# Tuning a helical minibinder against a bilin reductase

The target was 15,16-dihydrobiliverdin:ferredoxin oxidoreductase from Synechococcus sp.: MFDPFLDQLHADITARGGTPAEVPDGLAECHSAKGASVIRSWLWQVPGFRRWRVTRLDAGESLQVLNSVAYPDYGFDHPLMGVDLLWFGARQKLVAVLDFQPLVQNEAYFDRYFDGLKALNRQFPDLNGEETMRSFDPNQYFSSWLLFCRGGAEQAQTSLPPAFSAFLKAYWALHDAAKNNPATIAADEVKRLQENYDVYSAERDPAHGLFTSHFGKNWSDQFLHEFLFPASGQS

The starting binder was an 80-residue helical miniprotein: MTLNELVDKLYDAFEEVVDRNSEEAAELFEEKVNDIIESVGGDDEDSDDFQIIIFLLAAMFFQIFFMLDARRRRRRRRRR

Modelled complex:
């Protein structure tokens, strides 16, 4: 399902001069014992970005996942890029989120960086619903214009592919424009806000606590704190 | 339990709670994930693979609840 999306993302990254970075041992690739599923994870060194992580889960007809988060260099105060694509083949259901993840929740910041995503939110009505209205939680790292879909095969095959392509183009355009438009949030504050996103996200994942209490395994701690949200593990 | 059955249980748990009040959704979903984990724990050959999949899916679904909670609070303040 999502291999074409992964290929497009990685083609964009490499066209921008991105190169592979080392993923911690045991986290780059995980094969099921019965060979039914594969989880692959990448870190990319991309000019302008301090971290770009990508995870692909392929469990055939059961489950397809593509997840990615991009963290700009601290000299840029523009949003993170957030991608969550899930396909449930037995149910024929799509759950998809595409967002420019804001560092702060204020109108000047939104006016500065969100014209592109606002336009996409209007362009793709299957992916915008009234559920994507603006948030007022100052600690939340999600925008009111994120593309959100809880749909079926039609959305996955017809709406999502052009939306994903347009989303990537809009994010690269946002980044390119930011090269010529100096940040208004100081680099040390950008660092704090980006690190707090990792802490924020890890704290709101009770599944980690459930796995630890039942399994006592360090894999989920490792993946959460070393790959997904590395600043949460350094605290 | 098969991988299809595991994934279907997680999706069904998400669908059952996703439209509820966000506090209730998070509490109910956590309970359902706990029950699913308990149902998996007796099969050592698959348990590590299932742990990874459960963890990844649950993390993604909880993130969606953050979005829905914030949206619901905004809707109440604006009142139709």
């Amino acid at each position: 399902m999502f291999d074409p999306f992964l290929d497009q993302l990685h083609a964009d990254i490499t066209a921008r001069g991105g190169t592979p970075a080392e993923v911690p041992d045991g986290l780059a690739e995980c094969h099921s014992a019965k060979g039914a599923s594969v989880i692959r994870s990448w870190l990319w060194q991309v000019p302008g970005f301090r971290r770009w992580r990508v995870t692909r889960l392929d469990a055939g007809e059961s489950l397809q996942v593509l997840n990615s988060v991009a963290y700009p260099d601290y000299g840029f105060d523009h949003p993170l890029m957030g991608v969550d694509l899930l396909w449930f083949g037995a149910r024929q259901k799509l759950v998809a989120v595409l967002d420019f993840q804001p560092l702060v929740q204020n109108e000047a910041y939104f006016d500065r960086y969100f014209d592109g995503l606002k336009a996409l939110n209007r362009q793709f009505p299957d992916l915008n619903g009234e559920e994507t209205m603006r948030s007022f939680d100052p600690n939340q790292y999600f925008s009111s214009w994120l593309l959100f879909c809880r749909g079926g095969a039609e959305q996955a095959q017809t709406s999502l592919p052009p939306a994903f392509s347009a989303f990537l183009k809009a994010y690269w355009a946002l980044h390119d424009a930011a090269k010529n438009n100096p940040a208004t949030i100081a680099a040390d504050e950008v660092k704090r806000l980006q690190e707090n996103y990792d802490v924020y996200s890890a704290e709101r994942d009770p599944a980690h606590g459930l796995f630890t209490s039942h399994f006592g395994k360090n894999w989920s701690d490792q993946f959460l704190h070393e790959f997904l949200f590395p600043a949460s593990g350094q605290s | 339990m098969t991988l299809n059955e595991l994934v279907d249980k997680l999706y069904d748990a998400f669908e059952e709670v996703v439209d509820r009040n966000s506090e209730e959704a998070a509490e109910l979903f956590e309970e359902k994930v706990n029950d699913i984990i308990e149902s998996v724990g007796g099969d050592d050959e698959d348990s590590d693979d299932f742990q990874i999949i459960i963890f990844l899916l649950a993390a993604m679904f909880f993130q969606i609840f953050f979005m829905l909670d914030a949206r619901r609070r905004r809707r109440r303040r604006r009142r139709r």

The site spanned strands, helices and loops of the target. The binder's first helix ran past target Phe88, Arg91 and Arg150, its second lay against target Leu210 and His214, and its third reached both the strands and the helices. All structures and binding effects described here were predicted, and none was measured. Each design was compared with the baseline, meaning the best design up to that point.

## 1. D8N + L57A

This pair was predicted to leave the stability of the complex about unchanged. Binder Asn8 still touched target Arg91 but lacked the charge for aspartate's salt bridge. Binder Ala57 gave up most of leucine's contact with target Leu63 and Phe88. Neither loss showed in the outcome, and the starting design remained the baseline.

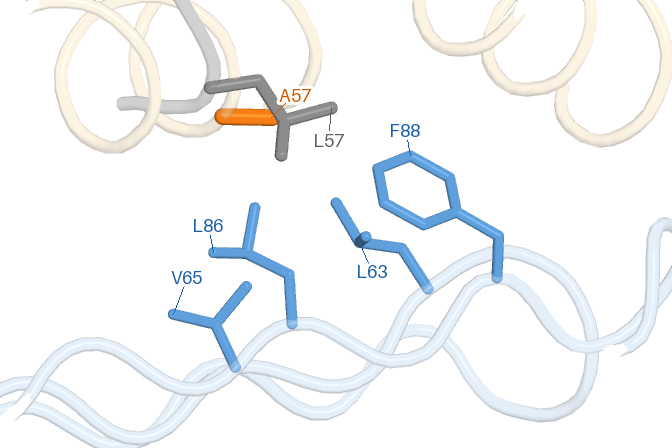
L57A near target Leu63, Leu86 and Phe88, with the old side chain gray, the new one orange and target residues blue. Throughout, dashed lines are the polar contacts of just the one model drawn; some don't hold up in repeat predictions, and the text doesn't count them.

## 2. F55L + F66K

Predicted stability hardly moved, so the baseline stayed. In the third helix, binder Leu55 kept target Phe211 and Ser220 but no longer reached the rest of phenylalanine's pocket. Binder Lys66 traded contact with target Arg204 for hydrogen bonds to the backbone of Tyr200 and Ser201, perhaps compensating.

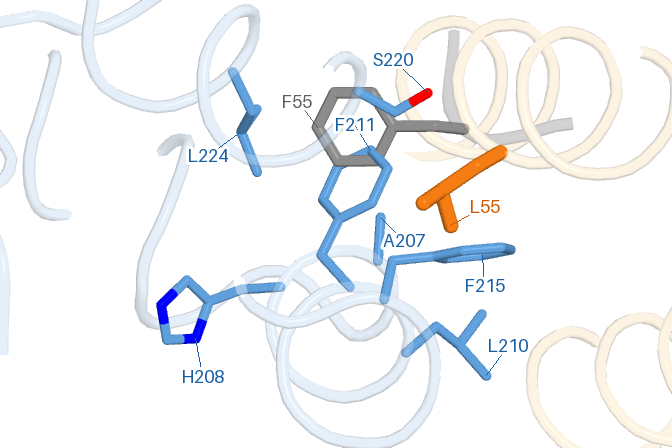
F55L among target Phe211, Ser220 and Leu224.

## 3. D49Q + R72F

These mutations were predicted to stabilize the complex, and both entered the baseline. Binder Asp49 had hydrogen-bonded to the backbone of target Ala33; the longer, neutral glutamine bonded to Ser32 and Ser37 instead. Binder position 72 had no lasting contact before or after, making glutamine the likelier contributor, though it was not tested alone.

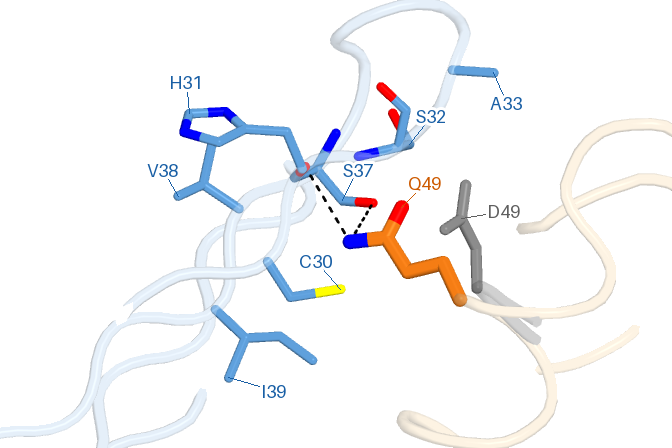
D49Q beside target Ser32, Ala33 and Ser37.

## 4. E15K + R20K

The prediction was a destabilized complex, and the pair was dropped. Binder Glu15 had formed a salt bridge with target Arg150, which lysine only grazed, plausibly because like charges repel. Binder position 20, in a loop, stayed clear of the target.

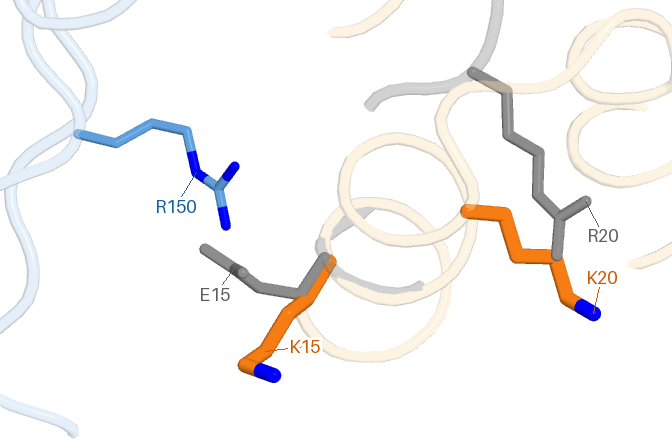
E15K + R20K, shown with target Arg150.

## 5. M60F + R75A

This design was predicted neither to stabilize nor to destabilize the complex, and was not kept. Binder Phe60 retained methionine's contacts with target Val65, Asn67 and Leu86 but lost Asp84, suggesting room for either hydrophobic shape. Binder Ala75 gave up a salt bridge to target Glu131.

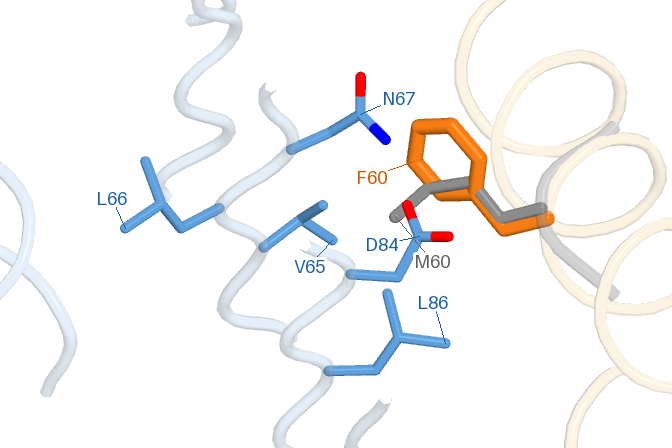
M60F against target Val65, Asn67 and Leu86.

## 6. Y11I + R20N

Together these were predicted to destabilize the complex, leaving the baseline in place. Binder Tyr11 had rested against target Phe88, Arg91 and Lys93, and the shorter isoleucine missed Lys93. Since binder position 20 again made no persistent contact, the lost ring seemed the likelier cause.

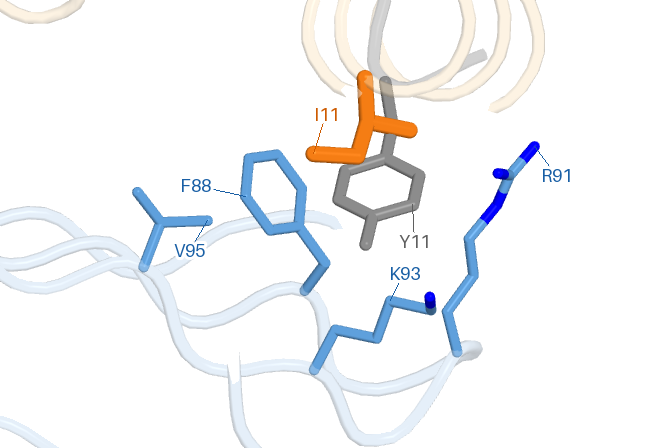
Y11I near target Phe88, Arg91 and Lys93.

## 7. I52M + R73G

Predicted stabilization made this design the new baseline. Binder Met52 touched target Cys30, Ile39 and Trp219, just as isoleucine had, while binder Gly73 lost a glancing contact with target Asp137. Nearby, binder Arg71 gained a hydrogen bond to the backbone of target Leu146. Added flexibility at either position may have eased the fit, but the contacts did not settle why.

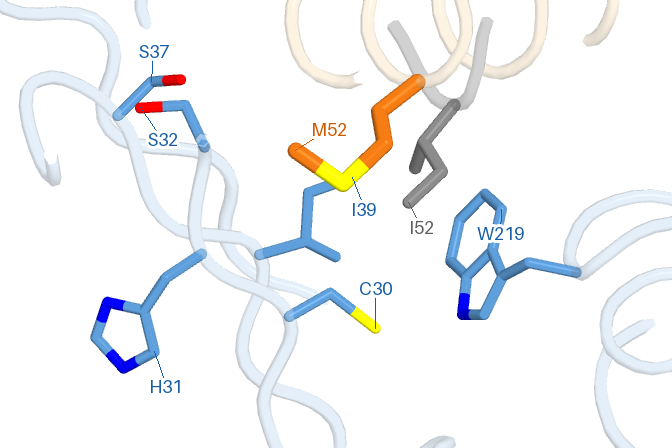
I52M among target Cys30, Ile39 and Trp219.

## 8. Q49R + F66Y

This combination was predicted to destabilize the complex and was set aside. Binder Arg49 bonded to the backbone of target His31 but abandoned glutamine's hydrogen bond to Ser37. Binder Tyr66 lay against target Arg204 as phenylalanine had, so the clearer change was at position 49.

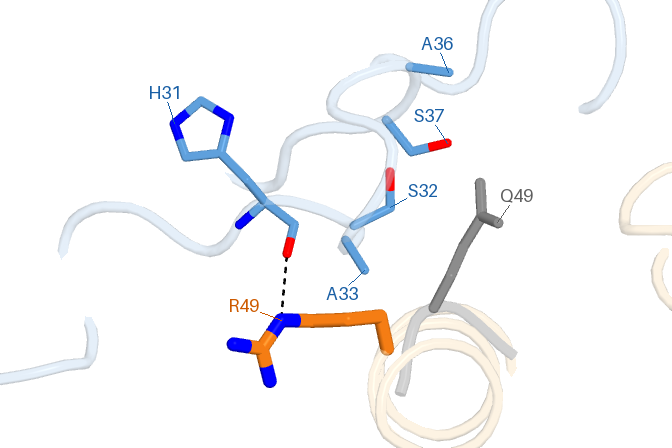
Q49R beside target His31, Ser32 and Ser37.

## 9. I37V + F61A

Strong destabilization was predicted, and the baseline held. In the second helix, binder Ile37 had nestled among target Leu210, Phe211, His214 and Phe215, a patch valine scarcely reached. Binder Ala61 lost phenylalanine's contacts with target Leu86 and Phe88. The binder also shifted, perhaps because two hydrophobic supports shrank at once.

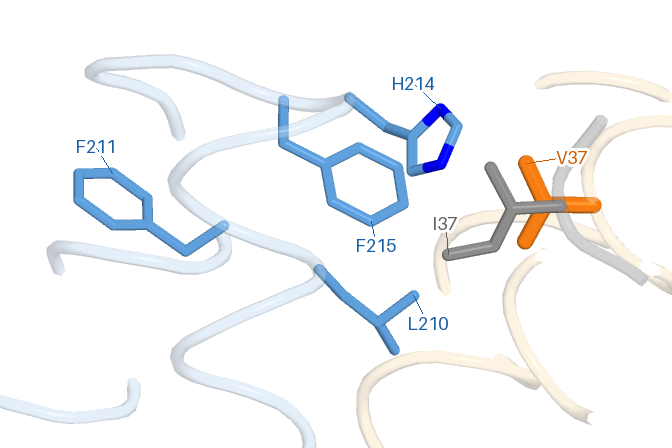
I37V facing target Leu210, Phe211, His214 and Phe215.

## 10. Q51D + I64Y

These mutations were predicted to destabilize the complex greatly, and neither was retained. Binder Asp51 lost glutamine's contact with target Phe211 and put a charge beside Phe215. Binder Tyr64 kept target Val97 and extended to Asp84. The binder moved, which could reflect a poorly solvated charge, crowding by the ring, or both.

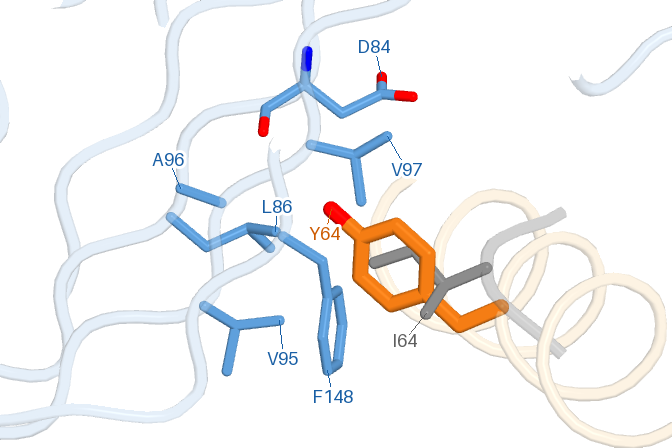
I64Y near target Asp84 and Val97.

## 11. M52F + D69S

The pair was discarded, as it was predicted to destabilize the complex. Binder Phe52 kept target Cys30, Ile39 and Trp219, and binder position 69 still only brushed target Gln140, so the direct contacts explained little. Elsewhere, binder Ala70 and Arg71 lost hydrogen bonds to target Ser144 and Leu146, respectively.

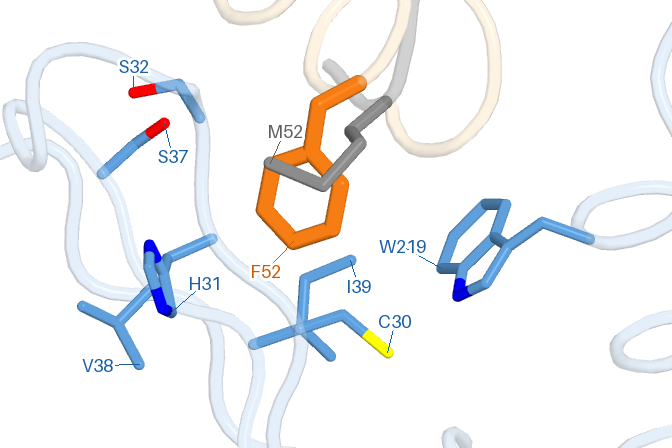
M52F among target Cys30, Ile39 and Trp219.

## 12. L57F + F62I

Here the complex was predicted to be much destabilized, and the baseline stood. Binder Phe57 exchanged target Leu63 for Leu86 while keeping Phe88. Binder Ile62 left target Pro206, a good partner for an aromatic ring, and met Ser201 and Phe229. Both positions stayed hydrophobic, suggesting that shape mattered.

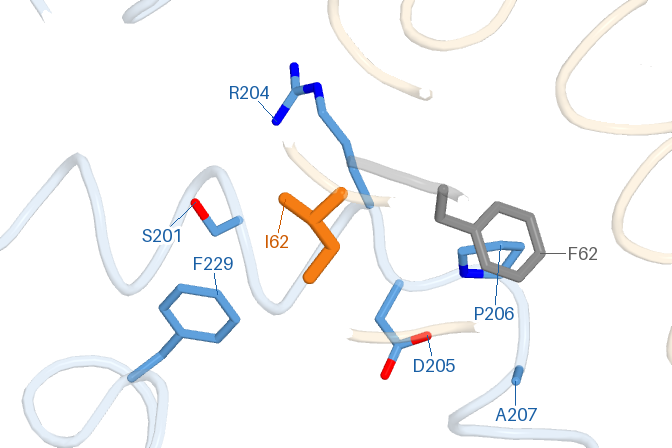
F62I near target Ser201, Asp205, Pro206 and Phe229.

## 13. E15V + I37L

A large predicted destabilization ruled this design out. Binder Val15 could not form glutamate's salt bridge with target Arg150. Binder Leu37, the same size as isoleucine but differently branched, kept target Leu210 and Phe215 while losing Phe211 and His214. Either mutation could have been costly.

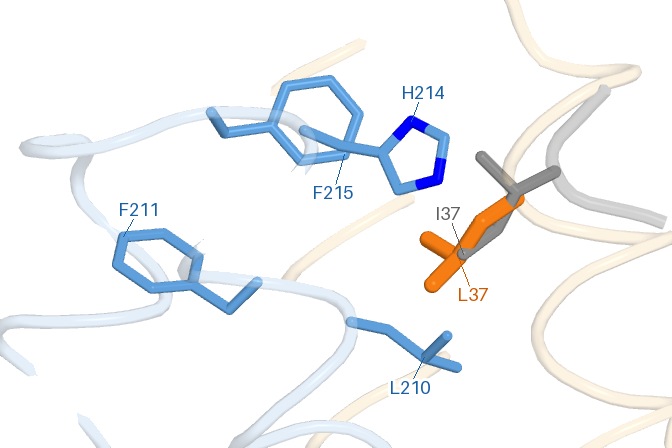
I37L facing target Leu210, Phe211, His214 and Phe215.

## 14. Y11S + R20L

This design was predicted to destabilize the complex severely and was rejected. The binder could not be placed reliably, so its new contacts were unknown. Serine would presumably cover little of the surface that binder Tyr11 had occupied on target Phe88, Arg91 and Lys93.

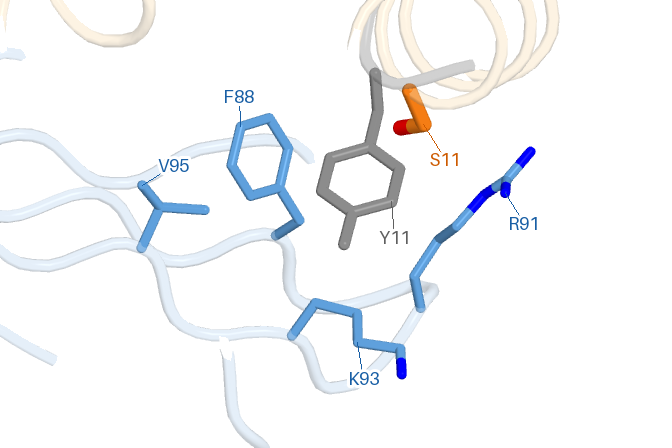
Y11S laid onto the baseline's pose, near target Phe88, Arg91 and Lys93.

## 15. D8N + R71K

The two mutations were predicted to stabilize the complex and were carried forward. Binder Lys71 kept arginine's partners, target Asn128 and Leu146, and added a hydrogen bond to Asn121 and contact with Phe148. Binder Asn8 again lost the salt bridge to target Arg91. The contacts pointed toward lysine, although neither mutation was isolated.

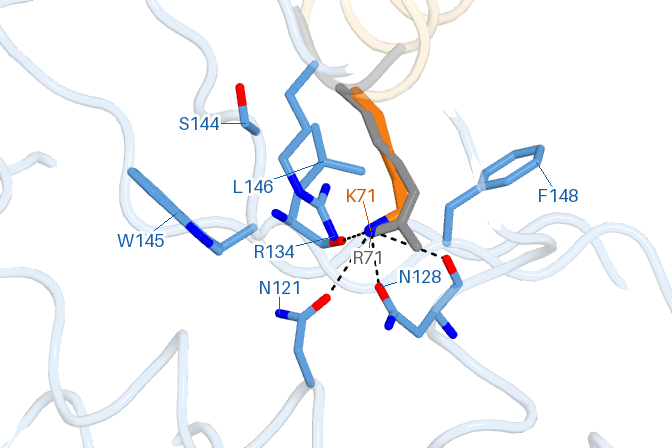
R71K among target Asn121, Asn128, Leu146 and Phe148.

## 16. Q63R + I64V

Destabilization was predicted, so the baseline did not change. Binder Gln63 had hydrogen-bonded to target Tyr197 and Ser201, whereas the longer arginine merely skimmed Asn67, Asp84 and Phe229. Binder position 64 touched the target's strands only lightly in either form, making the lost hydrogen bonds the more plausible explanation.

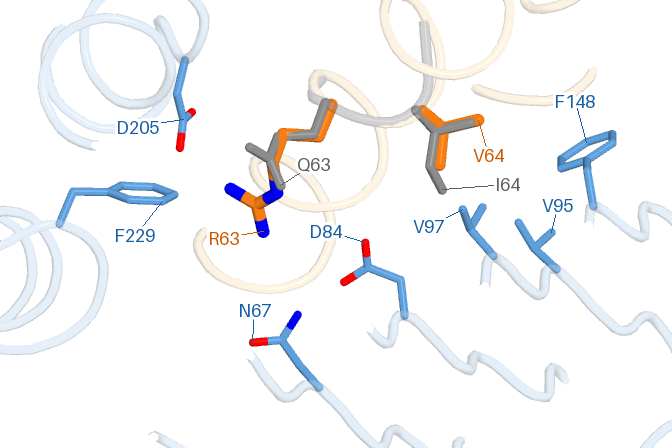
Q63R + I64V near target Asn67, Asp84, Val95, Val97 and Phe229.

## 17. D46N + L57A

This pair was predicted to destabilize the complex and was not adopted. Binder Asp46, in a loop, had touched target Ser32 and bonded to the backbone of Ala33; asparagine kept only a faint contact with Ala33. Binder Ala57 again withdrew from target Phe88. Its tolerance in design 1 cast suspicion on D46N, although the background differed.

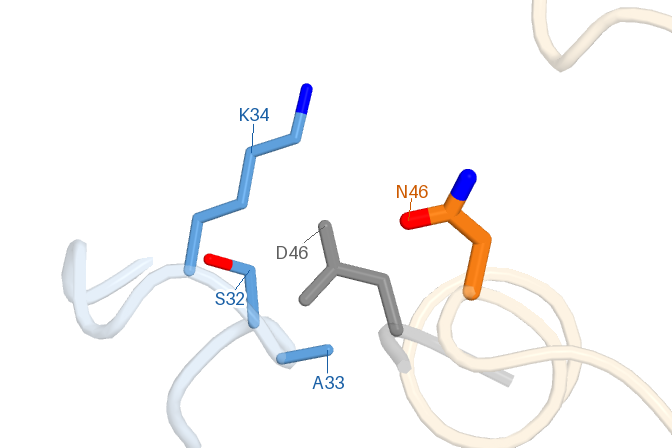
D46N beside target Ser32, Ala33 and Lys34.

## 18. E15L + V18T

The prediction was a sharply destabilized complex, and the baseline was kept. Binder Glu15 and Val18 had both rested on target Arg150, which their replacements hardly met. The salt bridges from binder Glu15 and Asp19 both disappeared, probably leaving that arginine's charge poorly matched.

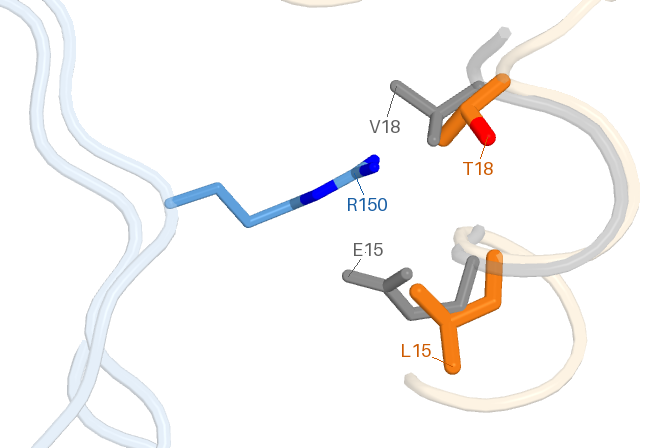
E15L + V18T around target Arg150.

## What this target wanted from a binder

The best design overall was design 15: MTLNELVNKLYDAFEEVVDRNSEEAAELFEEKVNDIIESVGGDDEDSDQFQMIIFLLAAMFFQIFFMLDAKFGRRRRRRR

It carried D8N + D49Q + I52M + R71K + R72F + R73G. Together these were predicted to stabilize the complex greatly relative to the start, with a confidently modelled interface.

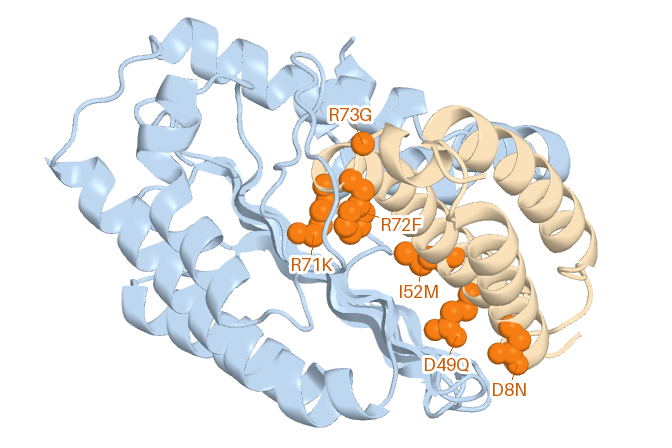
The whole final complex, with the target pale blue, the binder pale orange and the side chains that differ from the start as orange spheres.

Because mutations came in pairs, preferences at single positions remained inferences. On the binder's first helix, the predictions favored aromatic Tyr11 against target Phe88, Arg91 and Lys93, and acidic Glu15 facing target Arg150. For hydrophobic packing, they favored binder Ile37 on the target patch around Phe211, binder Phe61 on target Phe88, binder Phe62 on target Pro206, and flexible binder Met52 beside target Trp219.

Among polar contacts, they favored binder Asp46 and Gln49 at the target's Ser32 loop, binder Gln63 at target Tyr197 and Ser201, and binder Lys71 at target Asn121 and Asn128. Binder positions 8, 55, 60, 66 and 75 appeared more forgiving in at least one pairing.

The binder changes that the predictions argued against were removing the acid at 15, shrinking 11 or 61, reshaping 37 or 62, placing aspartate at 51, introducing rings at 52, 57 or 64, and replacing the hydrogen-bonding glutamines at 49 or 63 with arginine.